The target was the polymer-forming cytoskeletal protein from Pseudomonadota.

Target sequence: MAETPRRRLLDRMGSAPSFVTEGSRITGDVETSGPLIVCGTIRGDGHVAGTLSLAAGAVWEGEVHARDAVIAGRIEGKLVIEEKLEIGATAVIRGAVSARSIAIAKGAVIDGEVTVTSGQPVVSFEEKRSSGTAA

Starting minibinder sequence: SELERELEELERMIEEAEAPPYMRRKLRELRRMVKLFPDSEIMAEAAMQTVQSLKKEVEALKKAQNQ

Predicted structure:
């Protein structure tokens, strides 16, 4: 007899797709149970039960929910973060942004409402790139 | 760092398994994200989790090759 279907479903749910690679395009809604790294384009709504990482050059058009996020690419719609949001210098966000805490690098473009749900002020910073290396 | 050691281990696993080219692309993209946010705790945590997920994928590829 084969193993119970329930165990196979749990195994698959723990490692659902973690990457949208550069050049890829997804139209539709995205749900992940773990971290998601997006280097391509998504048009649709998203729910990431973990950390969303949106690379420079990546685009997400729609409403995106995640626990934490690091954004270097472009979002058009809405970004709703439960906990920590870091917005890099190359990021462009058009629409509403909310998170418990928000750090925004100098150079980022946010065209819309920014809400910090913790009541803490938005933290601004210069983009930190490892140009000098960690040597 | 622990993350750097894990990234190196994953790279070795990908090479030893002769994994398809998309696996090296994923590792490259992950390294690029890590470099963009070198002092970010949330990037580091996400990267560690992603490395573990990719290691599982490499192991699954090796298992399928043996069958």
């Amino acid at each position: 007899m084969a193993e119970t279907p329930r165990r196979r479903l749990l195994d698959r749910m723990g490692s659902a797709p973690s990457f949208v690679t550069e050049g890829s395009r997804i139209t539709g809604d995205v749900e992940t149970s773990g971290p998601l790294i997006v280097c391509g384009t998504i048009r649709g709504d998203g729910h990431v039960a973990g950390t969303l990482s949106l690379a420079a050059g990546a685009v997400w058009e729609g409403e995106v929910h995640a626990r934490d996020a690091v954004i270097a690419g472009r979002i058009e719609g809405k970004l709703v973060i439960e906990e920590k949001l870091e917005i890099g210098a190359t990021a462009v966000i058009r629409g509403a942004v909310s998170a418990r805490s928000i750090a925004i690098a100098k150079g980022a473009v946010i065209d819309g409402e920014v809400t910090v749900t913790s009541g803490q002020p938005v933290v601004s910073f210069e983009e930190k790139r490892s140009s000098g290396t960690a040597a | 760092s622990e993350l750097e050691r894990e990234l190196e281990e994953l790279e070795r696993m990908i090479e030893e398994a002769e994994a398809p080219p998309y696996m090296r692309r994923k590792l490259r993209e992950l390294r690029r994200m890590v470099k963009l946010f070198p002092d970010s705790e949330i990037m580091a945590e996400a990267a560690m989790q992603t490395v573990q997920s990719l290691k599982k994928e490499v192991e699954a590829l090796k298992k399928a090759q043996n069958q």

All structures and binding effects described here were predicted by computation, not measured in experiments.

The first mutant combined Arg25→Lys and Leu30→Trp in the binder's second helix, and was predicted to bind far worse than the starting design. Arg25 had only grazed the target's Thr21, and Leu30 the target's Ile37. The mutant could not be placed reliably on the target. Tryptophan may have been too bulky, but neither change was tested alone. The starting design remained the reference, the best design so far and the basis for the next mutant.

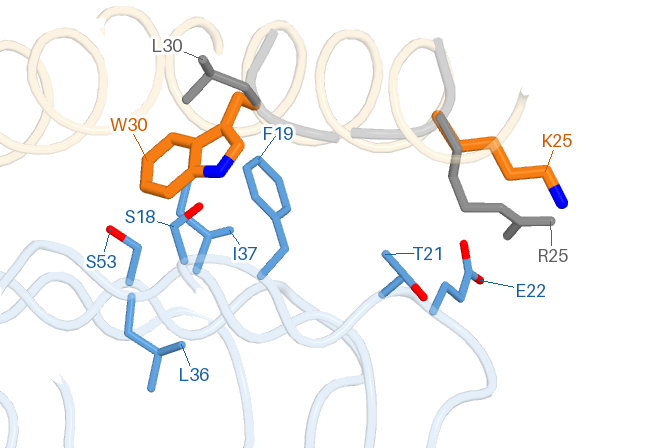
Arg25→Lys and Leu30→Trp laid onto the earlier pose, with old side chains in gray, new ones in orange and target residues, including Phe19, Thr21 and Ile37, in blue. Dashes in these pictures mark polar contacts in a single prediction; the discussion ignores those that don't recur across predictions.

Lys55→Met, in the binder's third helix, was superior by the score. Neither side chain made a lasting contact with the target, so the contacts did not explain the gain. Met55 was carried forward in the new reference.

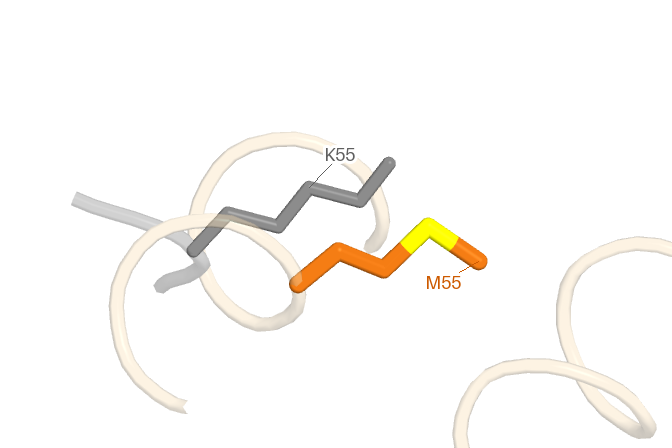
Lys55→Met, with no target residue near enough to be drawn.

The next mutant paired Arg25→Gln with Thr50→Ala and scored about level with the reference. Gln25 formed a hydrogen bond to the backbone of the target's Glu22. In the third helix, Thr50 had rested against the target's Pro17, Phe19 and Ile37, whereas the smaller alanine reached only Phe19. Nearby contacts also came and went. Gains and losses may have cancelled, and neither change was kept.

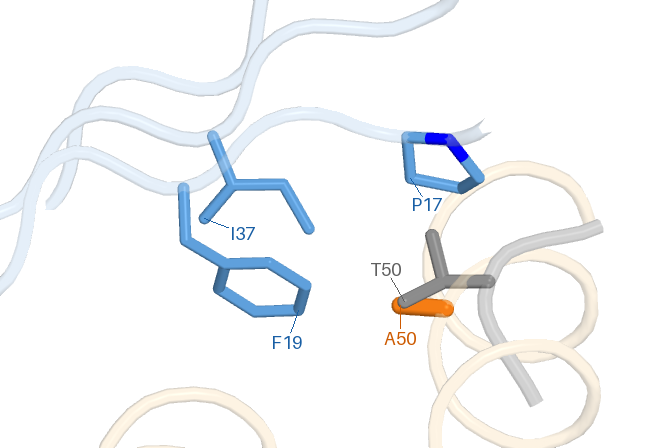
Thr50→Ala beside the target's Pro17, Phe19 and Ile37.

With Ala46→Gln in the third helix, predicted binding became far worse. Alanine had sat against Thr51 in one of the target's strands. Glutamine hydrogen-bonded to that threonine, but the binder adopted a different pose. A long side chain with a polar tip probably did not suit the original arrangement, and the new hydrogen bond was apparently poor compensation.

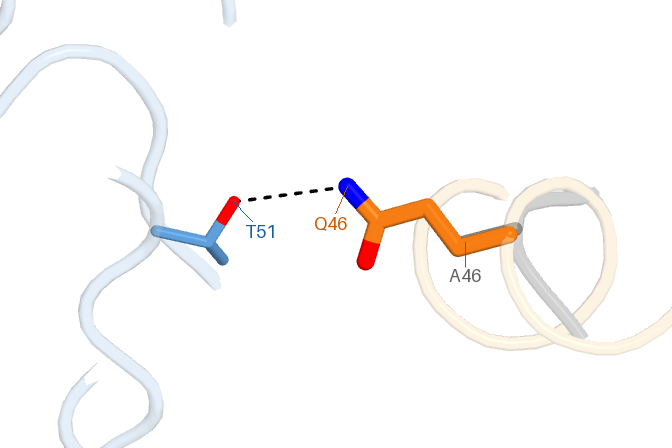
Ala46→Gln and the target's Thr51, with the old binder laid onto the new pose.

A mutant carrying Arg32→Lys and Lys56→Gln was inferior by the score. Arg32, in the second helix, had formed a salt bridge with the target's Glu22. Lysine kept the charge but held no steady contact, perhaps because it is shorter and lacks arginine's broad hydrogen-bonding head. Gln56, in the third helix, brushed the target's Leu9, where lysine had had no regular partner. The lost salt bridge was a plausible cause, though the changes were not separated.

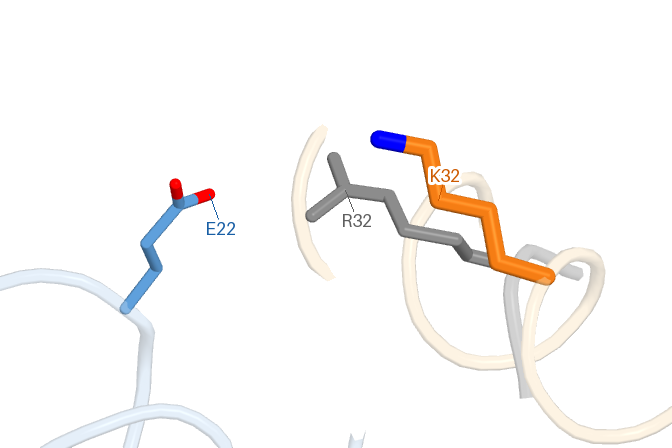
Arg32→Lys next to the target's Glu22.

Together, Lys26→Asp and Phe37→Glu were predicted to make binding far worse. Lys26, in the second helix, had lain against the target's Phe19. Phe37, in the loop after that helix, had covered the target's Val70, Ile71, Ala72, Glu86 and Gly88. No dependable pose emerged for the mutant. Both changes brought carboxylates to largely nonpolar surfaces, where shedding water would be costly, and Glu37 might also have been repelled by the target's Glu86.

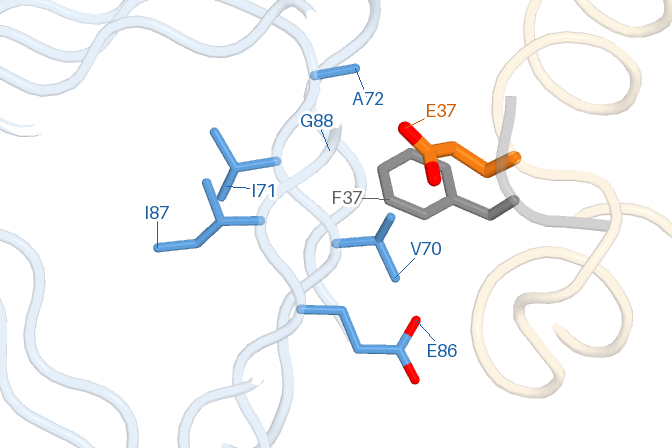
Phe37→Glu among the target's Val70, Ile71, Ala72, Glu86, Ile87 and Gly88.

Lys26→Glu, made alone, was far inferior to the reference by the score. Glutamate still touched the target's Phe19, as did the binder's Glu29 now, but farther away Phe37 lost the target's Glu86 and Ile42 lost the target's Asp68. Since the local contact survived, charge was the likelier problem. An acid here could have been unfavorable near the aromatic ring, the target's Glu22 or the binder's own Glu29.

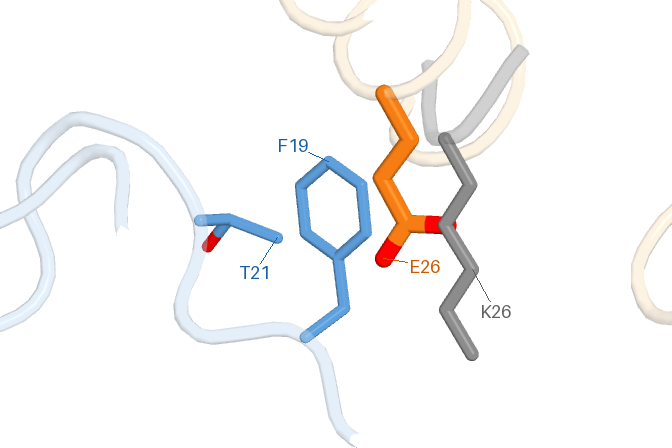
Lys26→Glu with the target's Phe19 and Thr21.

The mutant with Lys26→Arg and Ala46→Ile was predicted to bind better. Arginine maintained the contact with the target's Phe19. Where alanine had reached only the target's Thr51, isoleucine also met Pro35 and Ile37, suggesting that a branched hydrocarbon suited this patch in a way glutamine had not.

The pose shifted as well. The binder's Met33, Pro38 and Gln49 picked up the target's Ala72, Glu127 and Pro17, respectively. Meanwhile, Glu29 let go of the target's Thr21 and the Glu22 backbone, and Arg32 lost its salt bridge. The gain could not be assigned to either change alone, and both joined Met55 in the new reference.

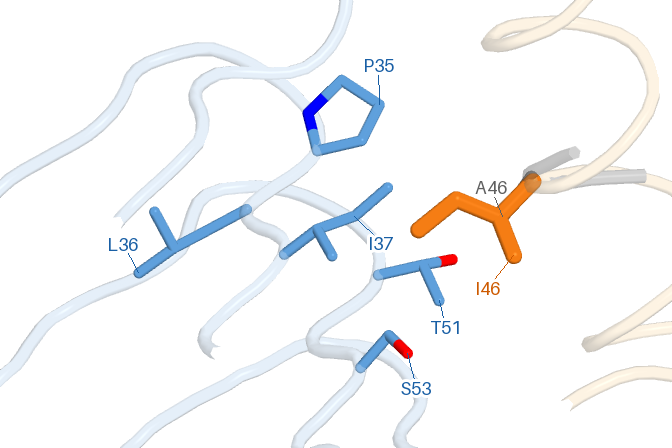
Ala46→Ile with the target's Pro35, Leu36, Ile37, Thr51 and Ser53.

Combining Met33→Arg with Phe37→Ile gave a mutant that was far inferior by the score. Met33, in the second helix, had nestled against the target's Ala55 and Ala72, while Phe37 had spread across the target's Val70, Ile71, Ala72, Glu86, Ile87, Gly88 and Phe125. The mutant's placement was too uncertain to read contacts from. A charge beside the alanines, the loss of the broad ring, or both could have been responsible.

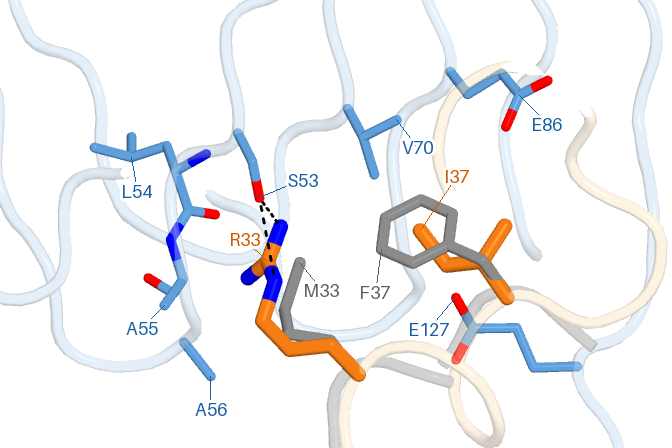
Met33→Arg and Phe37→Ile near target residues including Ala55, Val70 and Glu86.

Met33→Val on its own was predicted to bind worse. Valine held on to the target's Ala55 but fell short of Ala72. The binder's Glu29 and Arg32 regained their hydrogen bond and salt bridge with the target's Glu22, without making up the difference. Methionine's long, flexible side chain seemed better able to span this nonpolar surface.

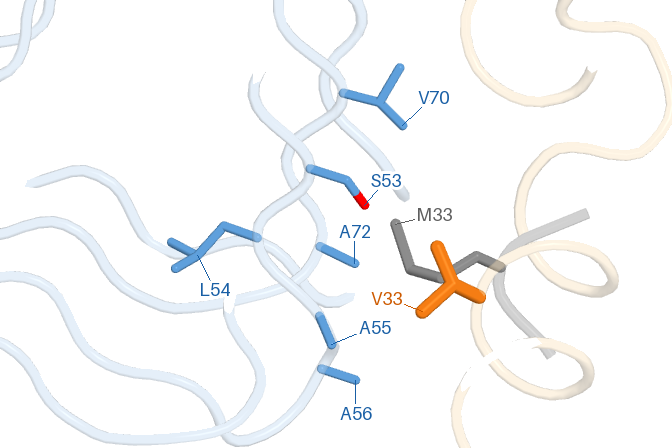
Met33→Val facing target residues including Ala55 and Ala72.

Glu45→Asp, in the third helix, left the score essentially unchanged. Neither acid engaged the target consistently, so shortening the side chain while keeping its charge probably disturbed little. The reference kept Glu45.

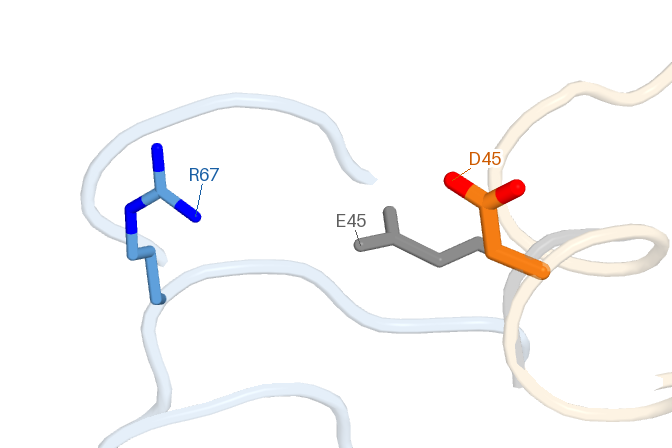
Glu45→Asp and the target's Arg67.

When Met33→Val was paired with Leu36→Glu, the mutant was predicted to bind about as well as the reference. Valine again reached only the target's Ala55. Leu36, at the end of the second helix, had merely skimmed the target's Ala72, Thr90, Phe125 and Glu127. Glutamate settled against the target's Ala56 and Ala72 and hydrogen-bonded to the Ala56 backbone. Elsewhere, the binder's Glu29 gained hydrogen bonds, while Phe37 and Gln49 lost some packing. Because Val33 alone had scored worse, Glu36 appeared to compensate, possibly by taking over the contact with Ala72. Neither change was adopted.

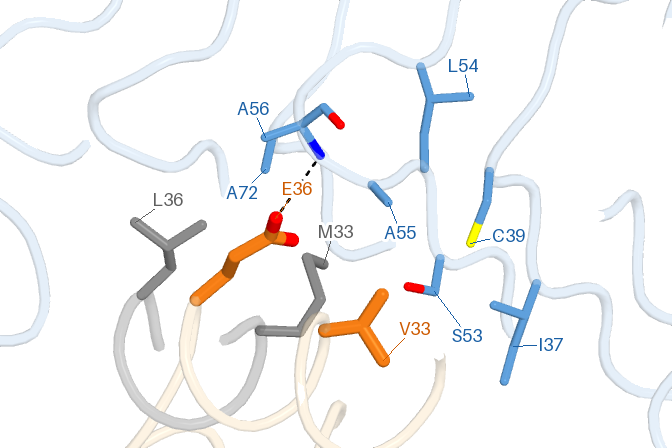
Met33→Val and Leu36→Glu with target residues including Ala55, Ala56 and Ala72.

Arg26→Lys with Gln49→Leu also scored on a par with the reference, which stayed in place. Lysine lay against the target's Phe19 as arginine had, and leucine in the third helix preserved glutamine's contact with the target's Pro17. Either positive residue thus seemed acceptable at binder position 26. That hinted that Ile46 had driven the earlier gain, although the accompanying Leu49 prevented a clean comparison.

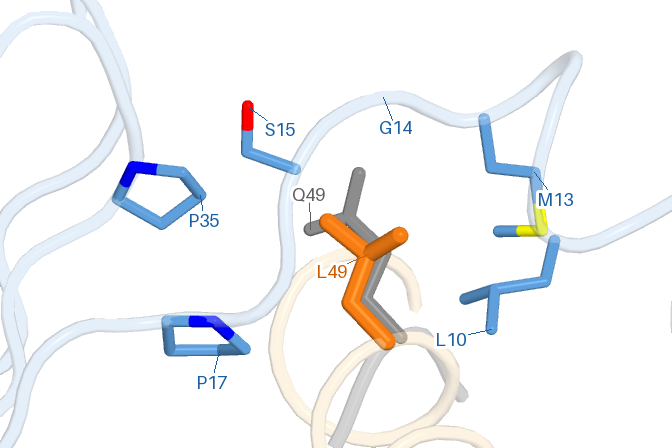
Gln49→Leu near target residues including Ser15, Pro17 and Pro35.

A mutant bearing Arg26→Glu and Ser40→Lys was predicted to bind far worse. In the reference, Arg26 had leaned on the target's Phe19, and Ser40, in the binder's loop, had hydrogen-bonded to the target's Glu86. Lysine could in principle pair with that glutamate, but no convincing complex was found. The charge reversal at position 26 might have been enough by itself, leaving the effect of Lys40 unknown.

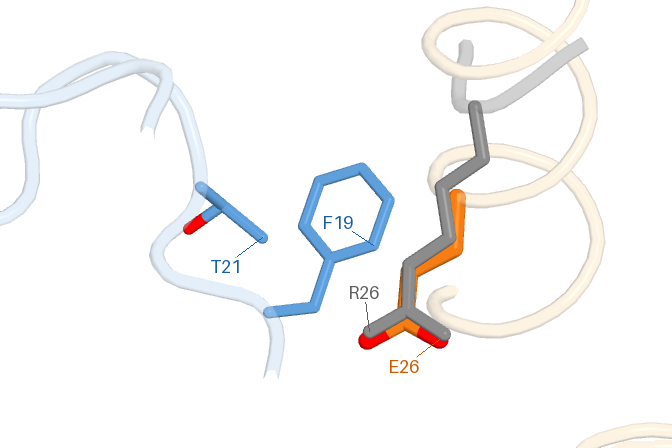
Arg26→Glu beside the target's Phe19 and Thr21.

Phe37→Val plus Gln49→Thr was far inferior by the score. Of the broad target patch beneath the phenylalanine, valine retained only Val70, and Thr49 scarcely reached the target's Pro17. The binder shifted, bringing Ile42 onto the target's Ala69 but taking Met33 and Pro38 off the target's Ala72 and Glu127. Losing the ring looked like the main cost, since valine is nonpolar but covers much less surface, though that change was not isolated.

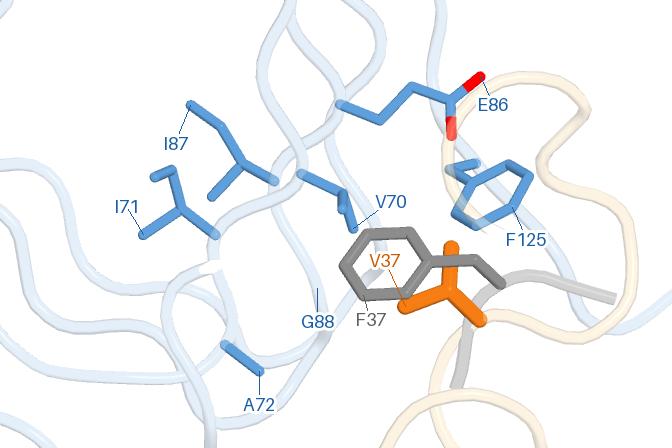
Phe37→Val amid target residues including Val70, Ala72, Glu86 and Phe125.

As a single change, Arg26→Glu made predicted binding far worse. The contact with the target's Phe19 persisted, yet the binder's Phe37, Pro38 and Gln49 lost the target's Ile71, Glu127 and Pro17, respectively. This echoed Lys26→Glu and strengthened the inference that a negative charge here unsettled the wider interface.

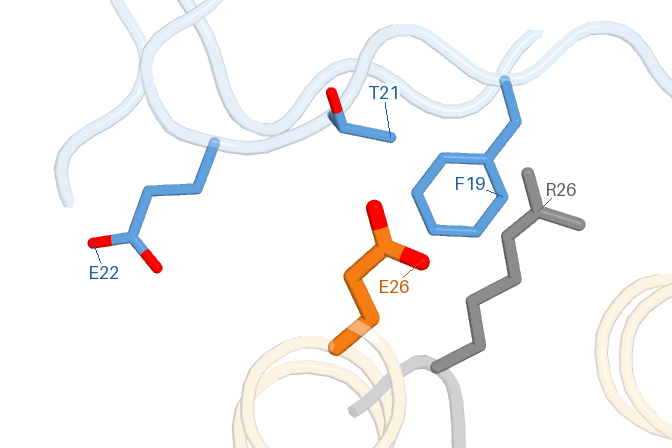
Arg26→Glu with the target's Phe19, Thr21 and Glu22.

Ile42→Lys, early in the third helix, was inferior by the score. Isoleucine had fitted against the target's Asp68, Val70, Lys84 and Glu86. Lysine made a salt bridge with Asp68 but gave up the rest. Although rich in charges, this site apparently preferred a nonpolar group that could lie on Val70 and the carbon stems of its neighbors.

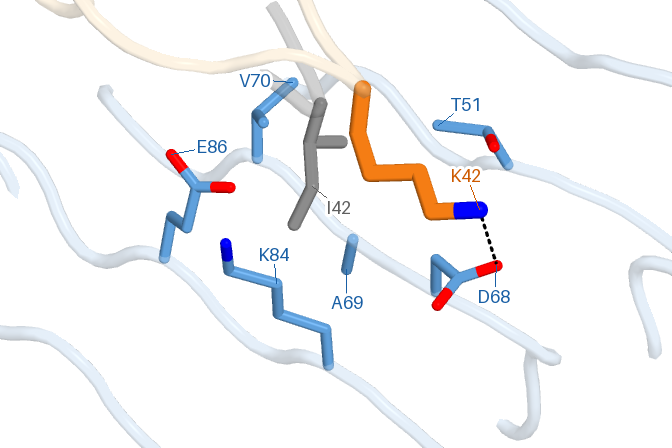
Ile42→Lys among target residues including Asp68, Val70, Lys84 and Glu86.

The best design overall carried Lys26→Arg, Ala46→Ile and Lys55→Met. It was predicted to bind far better than the starting design, and its interface was modelled with confidence.

Final sequence: SELERELEELERMIEEAEAPPYMRRRLRELRRMVKLFPDSEIMAEIAMQTVQSLMKEVEALKKAQNQ

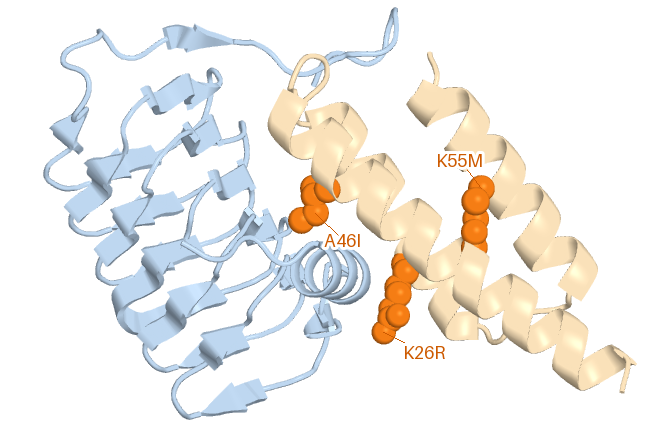
The whole final complex, with the target in pale blue, the binder in pale orange and the side chains of Arg26, Ile46 and Met55 as orange spheres.

For this target, the predictions favored broad nonpolar packing across the strands and adjoining loops. The binder's Phe37 spread its aromatic ring over the patch around the target's Val70, Ala72 and Phe125. Every mutant that replaced it scored far worse, although each carried a second change. Branched hydrophobic residues suited binder position 42, against the target's Val70, and position 46, against the target's Pro35, Ile37 and Thr51. Position 33 favored methionine's reach across the target's Ala55 and Ala72, with valine tolerated when Glu36 accompanied it.

Beside the target's Phe19, the predictions favored a long, positive side chain, arginine or lysine, at binder position 26. Thr50 added packing on the same ring, and Ser40 supplied a hydrogen bond to the target's Glu86, though neither was shown to be essential. Met55 was favored without any evident role at the interface.

The predictions argued against an acid at binder position 26, glutamine at 46, lysine at 42 and, less directly, a small or charged residue at 37. A new hydrogen bond or salt bridge did not improve predicted binding when it came at the expense of packing or of the pose.